Nanobody variants against a Tylenchina cyanate hydratase

A tryptophan at the start of a helix marks this site on cyanate hydratase from Tylenchina, possibly represented here by a single domain. Just before it lie a short loop and a helix bearing valines and basic residues. All structures, and every verdict on whether binding rises, falls or holds, come from computation rather than measurement.

Target: MTREEVTEKIRVGKVRNGLSWVSIAEKIGKSPEWTTAACLGQFPFSKEEAEKLGELFNLTNEDVAWLQVIPYRNVKHTVPEDPTLYRLHE

Starting nanobody: EVQLVESGGGLVQPGGSLRLSCAASGYSIRNYDLGWYRQAPGKGREFVAAIFWDGSTLYADSVKGRFTISRDNSKNTVYLQMNSLRAEDTAVYYCAAFDTYGDEYSYWGQGTQVTVSS

A model of the two together, with the target as the first chain:
Amino acid sequence: MTREEVTEKIRVGKVRNGLSWVSIAEKIGKSPEWTTAACLGQFPFSKEEAEKLGELFNLTNEDVAWLQVIPYRNVKHTVPEDPTLYRLHE
Amino acid sequence: EVQLVESGGGLVQPGGSLRLSCAASGYSIRNYDLGWYRQAPGKGREFVAAIFWDGSTLYADSVKGRFTISRDNSKNTVYLQMNSLRAEDTAVYYCAAFDTYGDEYSYWGQGTQVTVSS
């Protein structure tokens, strides 16, 4: 499971649930612009924000943890392969 | 003025087929994710099918193999082909268009009634 996989779950879930980005932003208490960028993988969520998204999209606890991880730039030779880095960001 | 308008609903016998259309006006659907939803009396809105801007599709388990969503960007229209209809498919069907990237509004149609009955 990667942050990209969680991002895709949110993108698909938004359409499945019939939600606009504005309505998701209202749920988590952020601007629509920030919410869109963060949901598409550009910023981490706080614990509270990630939990609200988990409820809204029926995400697993692992998915919710990924939403709180500071996004890591995808540079081939510097991308961690070890899930230990994932746990250090919790 | 921006609108989505559904058409093609009606009364059909069980096992029959029906094709719904949803025409957009006032904007292009090219960069939108499009969906069909339905609501039976006394029930909540239920997801039916979606077609994303990139052409990928998603179906509710209850309609897989029977319903097909498609889009024609040149006609600014999305379609729902409904085959092997059952009584439980009876509902008002709504189309919706959702912006992919958060810089435009989302739009809903007015609904079209589908009734599956002998």

Numbering is sequential along each chain, not by an antibody scheme. Swaps are in the binder, and each variant is made from and compared with the current lead, initially the starting nanobody.

(1) F98L/S106Y changes CDR3, where F98 rests against target G18 and L19 and S106 grazes S20. The variant underperforms in silico and has no reliable pose. Tyrosine may be too bulky beside this target loop, though either swap could be responsible.

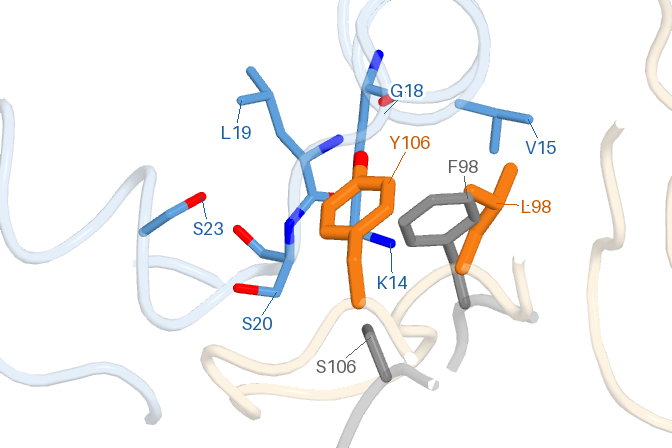
F98L/S106Y overlaid on the lead's pose near target G18, L19 and S20, with old side chains gray, new ones orange and target residues blue. The close-ups each come from a single predicted structure, whose polar contacts are dashed; some don't hold up in repeat predictions, and the text doesn't count them.

(2) L58E/S106N replaces a CDR2 leucine lying against target R16, along with the serine near S20. Predicted binding is about unchanged. E58 meets V12 and forms a salt bridge with R16, but binder D99 loses its backbone hydrogen bond to K14, so gains and losses may cancel.

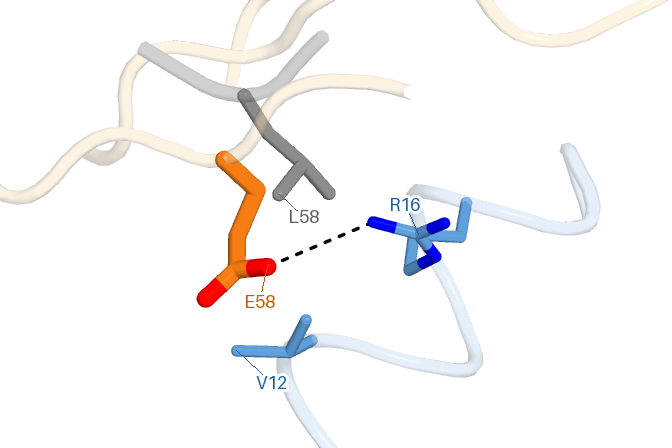
L58E beside target V12 and R16.

(3) L58I/Y59L alters the same leucine and its CDR2 neighbor, which only brushes target R16. It scores level with the current lead. I58 touches V12 and R16, suggesting that another aliphatic shape fits, while L59 stays peripheral.

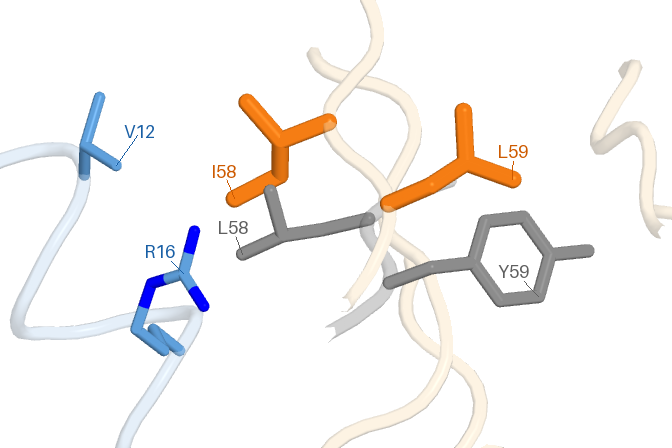
L58I/Y59L beside target V12 and R16.

(4) F52W/L58Y/F98V changes the CDR2 phenylalanine covering target R11, V12 and V15, plus the residues against R16 and G18/L19. A large predicted loss follows, with no dependable placement. The larger aromatics may crowd the helix, and valine may fall short of the loop.

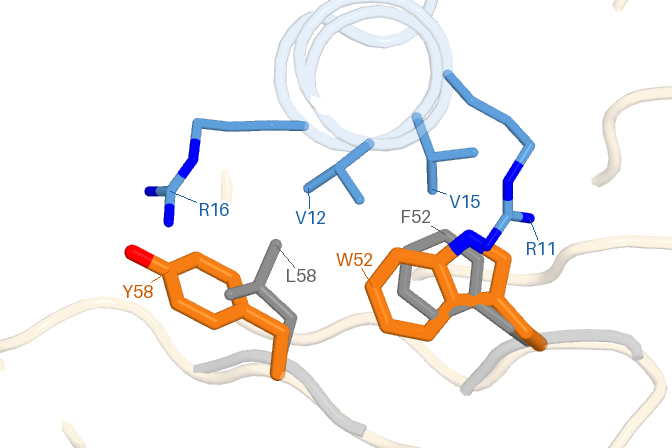
F52W/L58Y overlaid on the lead's pose at target R11, V12, V15 and R16.

(5) A50P/Y101E/G102K swaps marginal contacts: A50 in CDR2 is near target V15, and the CDR3 pair is near W21 and T36. The variant scores far below the current lead and cannot be positioned confidently. Proline may distort the binder's backbone, or the charges may suit this partly nonpolar surface poorly.

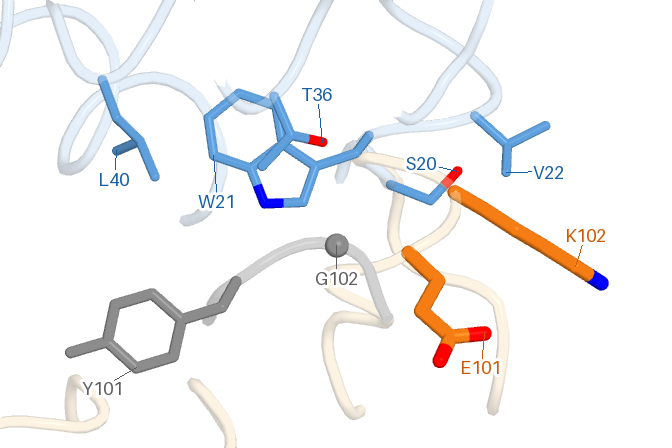
Y101E/G102K overlaid on the lead's pose near target W21, T36 and L40.

(6) D33W/L58N replaces the CDR1 aspartate against target V15 and the leucine against R16. By the model, it is much less likely to bind, and its pose is uncertain. Tryptophan plausibly overfills the space around V15, although asparagine's share is unknown.

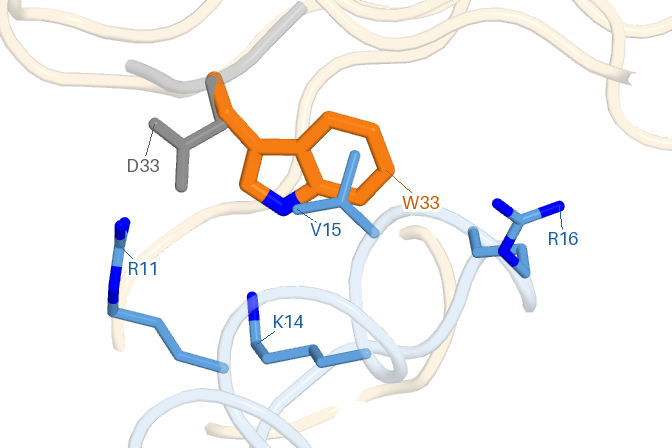
D33W overlaid on the lead's pose near target V15.

(7) F52L/F98L trims the rings lying over target R11/V12/V15 and G18/L19. This variant outperforms in silico and becomes the current lead. L52 retains V15 and L98 retains G18, while binder L58 shifts from R16 to V12 and V15, and D99 gains a salt bridge with K14. Smaller nonpolar side chains may let the helix settle closer. The result also casts suspicion on S106Y in variant 1.

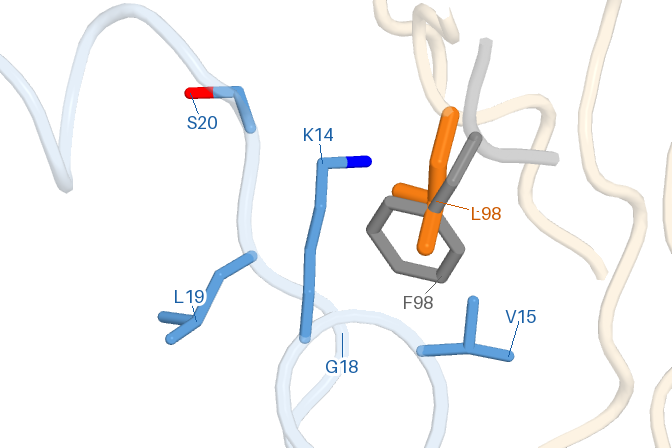
F98L beside target V15, G18 and L19.

(8) D103V/S106N changes a CDR3 aspartate with no stable partner and the serine skirting target S20. The model sees little difference. V103 reaches E33, and N106 contacts S20 and hydrogen-bonds to the L19 backbone, but binder D99 leaves S20, perhaps offsetting these additions.

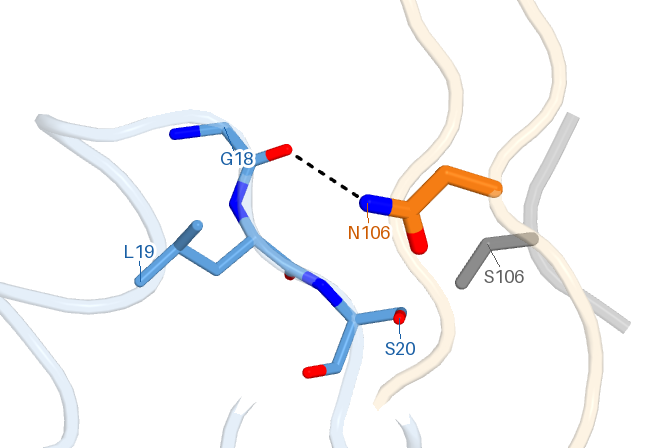
S106N beside target L19 and S20.

(9) L52F/E104D/S106D restores phenylalanine at target V15, shortens an unengaged CDR3 glutamate and replaces the serine near S20. It scores about the same as the current lead. F52 adds V12 and D106 meets S20, while binder D99 loses its K14 salt bridge. Position 52 apparently accepts either nonpolar residue.

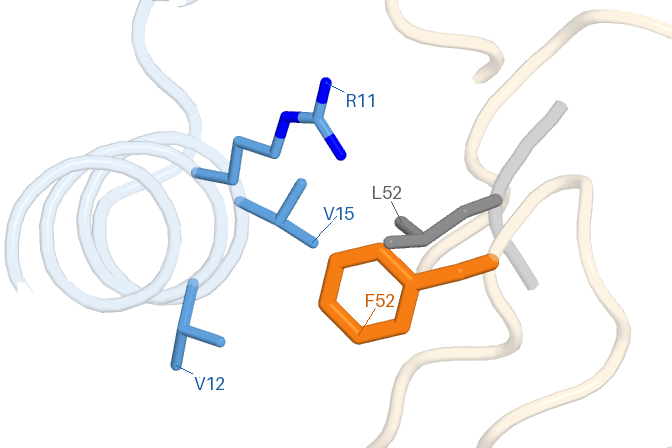
L52F beside target R11, V12 and V15.

(10) W53D/G102Y replaces a CDR2 tryptophan grazing target R11 and a glycine loosely near W21, P32, E33 and T36. The result is a predicted gain, and both swaps are carried forward. Y102 lies against P32 and E33, and binder L98 reaches V15. The added ring surface may help, as may negative charge near R11, though D53 hardly touches it.

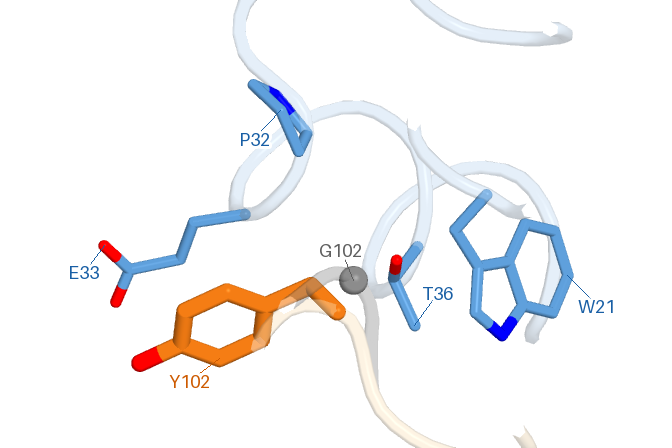
G102Y beside target W21, P32, E33 and T36.

(11) L98I/D99T/Y102N alters the leucine on target V15 and G18, the aspartate bonded to K14 and W21, and the tyrosine on P32 and E33. Computed binding holds roughly steady. I98 keeps only G18, and T99 keeps the backbone bond to K14 but loses the salt bridge. New contacts may compensate: N102 meets W21, E33 and T36, and binder Y105 meets V22 and E26.

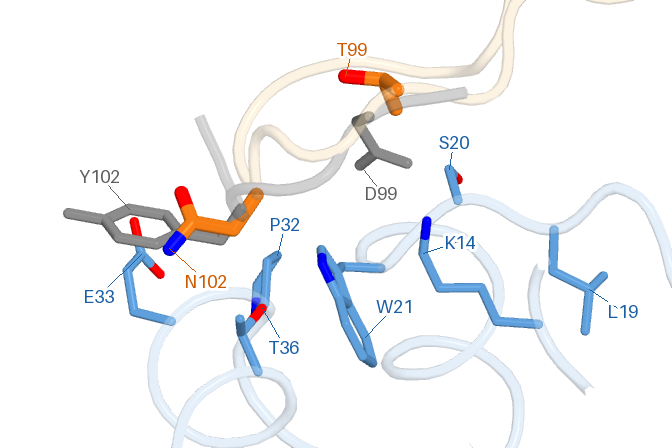
D99T/Y102N near target K14, W21, E33 and T36.

(12) L52Q/S106L changes the leucine on target V15 and the serine near S20. It underperforms heavily in silico, without a trustworthy pose. A polar amide against valine and a greasy side chain against serine are both plausible mismatches.

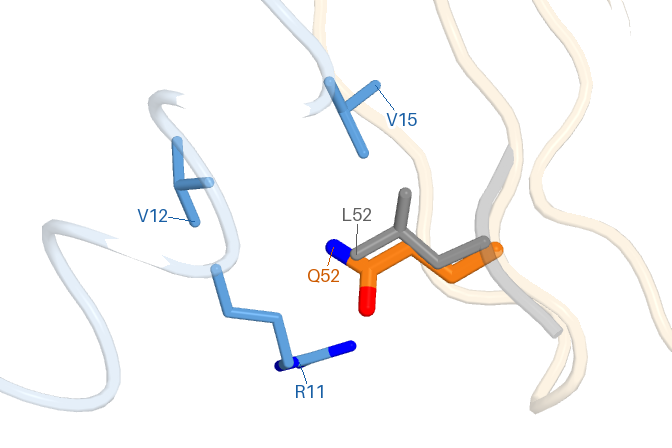
L52Q overlaid on the lead's pose near target V12 and V15.

(13) E104D/S106N swaps the unengaged glutamate and the serine at the edge of target S20. Neither gain nor loss is evident in the prediction. D104 stays free, while N106 touches S20 and bonds to the L19 backbone, which seems insufficient to matter here.

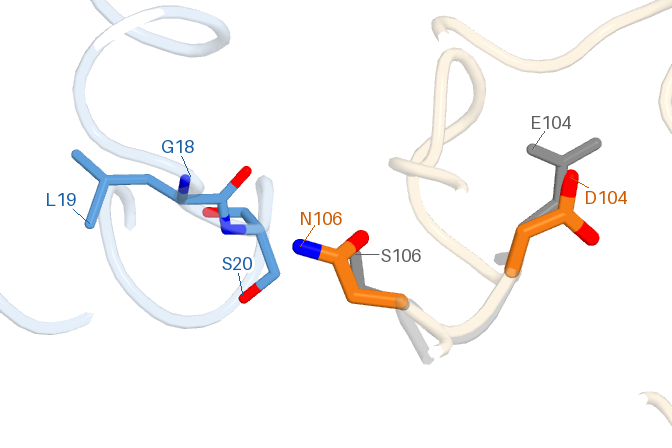
E104D/S106N near target G18, L19 and S20.

(14) Y59R/D99G/Y101L replaces a tyrosine whose backbone bonds to target R16, the aspartate engaging K14, S20 and W21, and a tyrosine brushing W21. The variant scores below the current lead. L101 reaches T36 and L40, but the R16 bond and K14 salt bridge disappear, as do binder T100's bond to W21 and Y102's contacts with P32 and E33. Glycine may loosen CDR3, even though it keeps backbone bonds to K14 and W21.

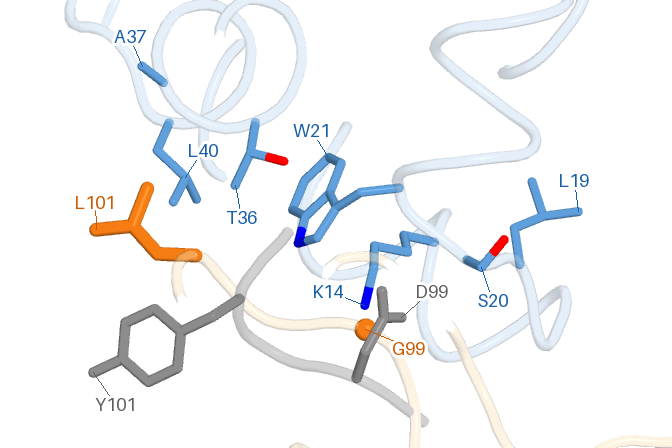
D99G/Y101L near target K14, W21, T36 and L40.

(15) D103V/E104D/S106N replaces two acids lacking stable partners and the serine near target S20. By the model, it is far more likely to bind, and it becomes the current lead. V103 takes over P32 and E33 from binder Y102, N106 meets S20, and D104 remains free. Only D103V separates this from variant 13, so valine appears decisive here, perhaps by covering proline and removing a like charge near E33. Variant 8 gained nothing with it, suggesting a dependence on neighbors such as Y102 or D104.

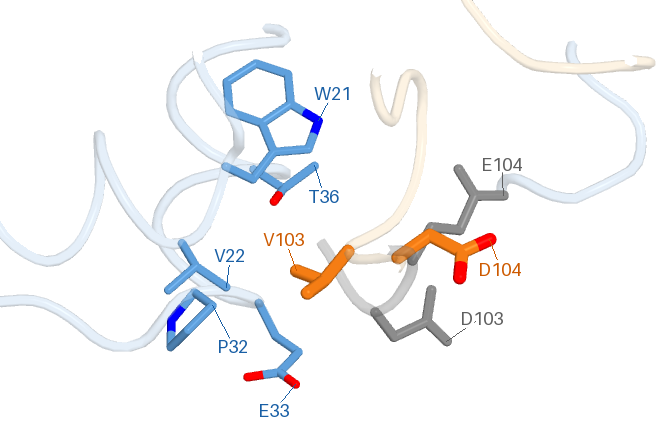
D103V/E104D near target P32 and E33, with the old binder overlaid on the new pose.

(16) Y102G/V103T/N106D changes the tyrosine now skimming target W21 and T36, the valine on P32 and E33, and the asparagine on S20. The predicted loss is large. T103 finds no stable partner, although D106 keeps S20. Binder L98 also loses V15, and D99 its K14 salt bridge. A more flexible, more polar CDR3 may seat poorly.

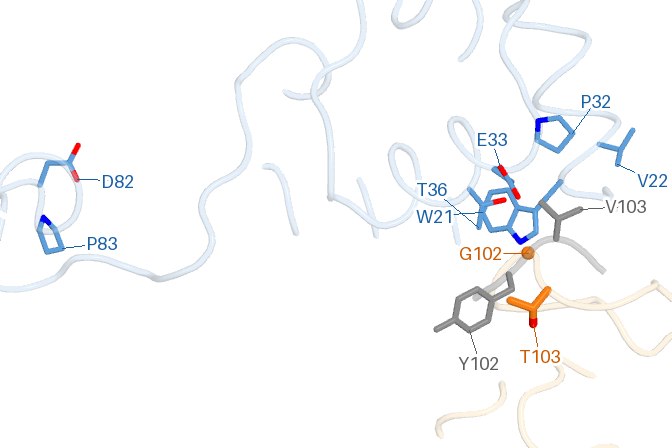
Y102G/V103T near target W21, P32, E33 and T36.

(17) Y59K/L98R/Y101R puts basic residues at light contacts with target R16 and W21/T36/L40, and in place of the leucine on V15 and G18. It scores far below the current lead, with no credible pose. Repulsion from a site already carrying R11, K14 and R16 is a possible cause.

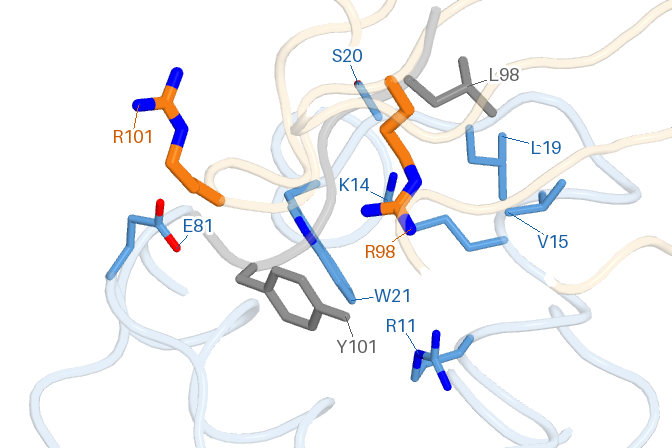
L98R/Y101R overlaid on the lead's pose near target K14, V15 and W21.

(18) D54I/L98R replaces the CDR2 aspartate paired with target R11 and the leucine on V15 and G18. The model predicts a large loss and no settled pose. Isoleucine cannot form the salt bridge, but variant 11 lost that bridge without penalty. Arginine at a nonpolar contact, shared with variant 17, is thus the stronger suspect.

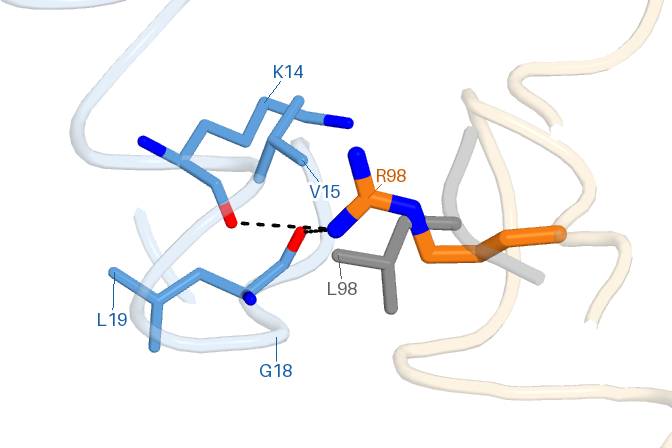
L98R beside target K14, V15, G18 and L19.

The best design is variant 15, carrying F52L/W53D/F98L/G102Y/D103V/E104D/S106N. It far outperforms the starting nanobody in silico and has a confidently predicted interface.

Final nanobody: EVQLVESGGGLVQPGGSLRLSCAASGYSIRNYDLGWYRQAPGKGREFVAAILDDGSTLYADSVKGRFTISRDNSKNTVYLQMNSLRAEDTAVYYCAALDTYYVDYNYWGQGTQVTVSS

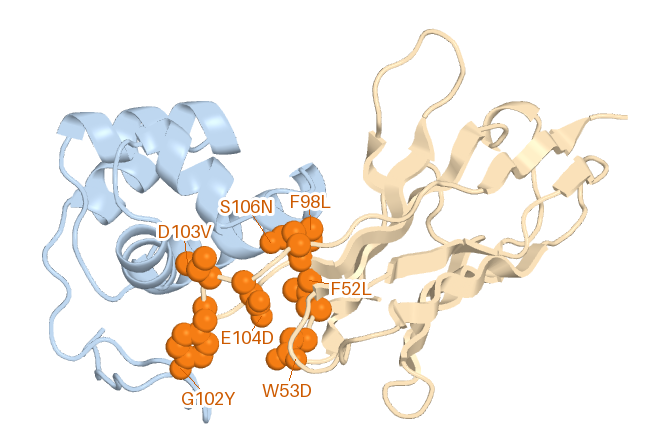
The final complex, with the target pale blue, the binder pale orange and side chains that differ from the start as orange spheres.

The predictions favor moderately sized nonpolar side chains around target V12, V15 and G18, supplied by binder L52, L58 and L98, though position 58 also tolerates glutamate. Binder D33 and framework Y37, F47 and W108 complete this patch. Acids at binder positions 54 and 99 complement target R11 and K14, although neither salt bridge appears indispensable, and D99 and T100 hydrogen-bond to W21. Farther along CDR3, the predictions favor valine at 103 against target P32 and E33, in the company of Y102 and D104, and a small polar residue at 106 beside S20. They disfavor variants with added positive charge, especially at 98, tryptophan at 33 or 52, glutamine at 52, or large hydrophobic residues at 106, although each of these was tried only alongside other swaps.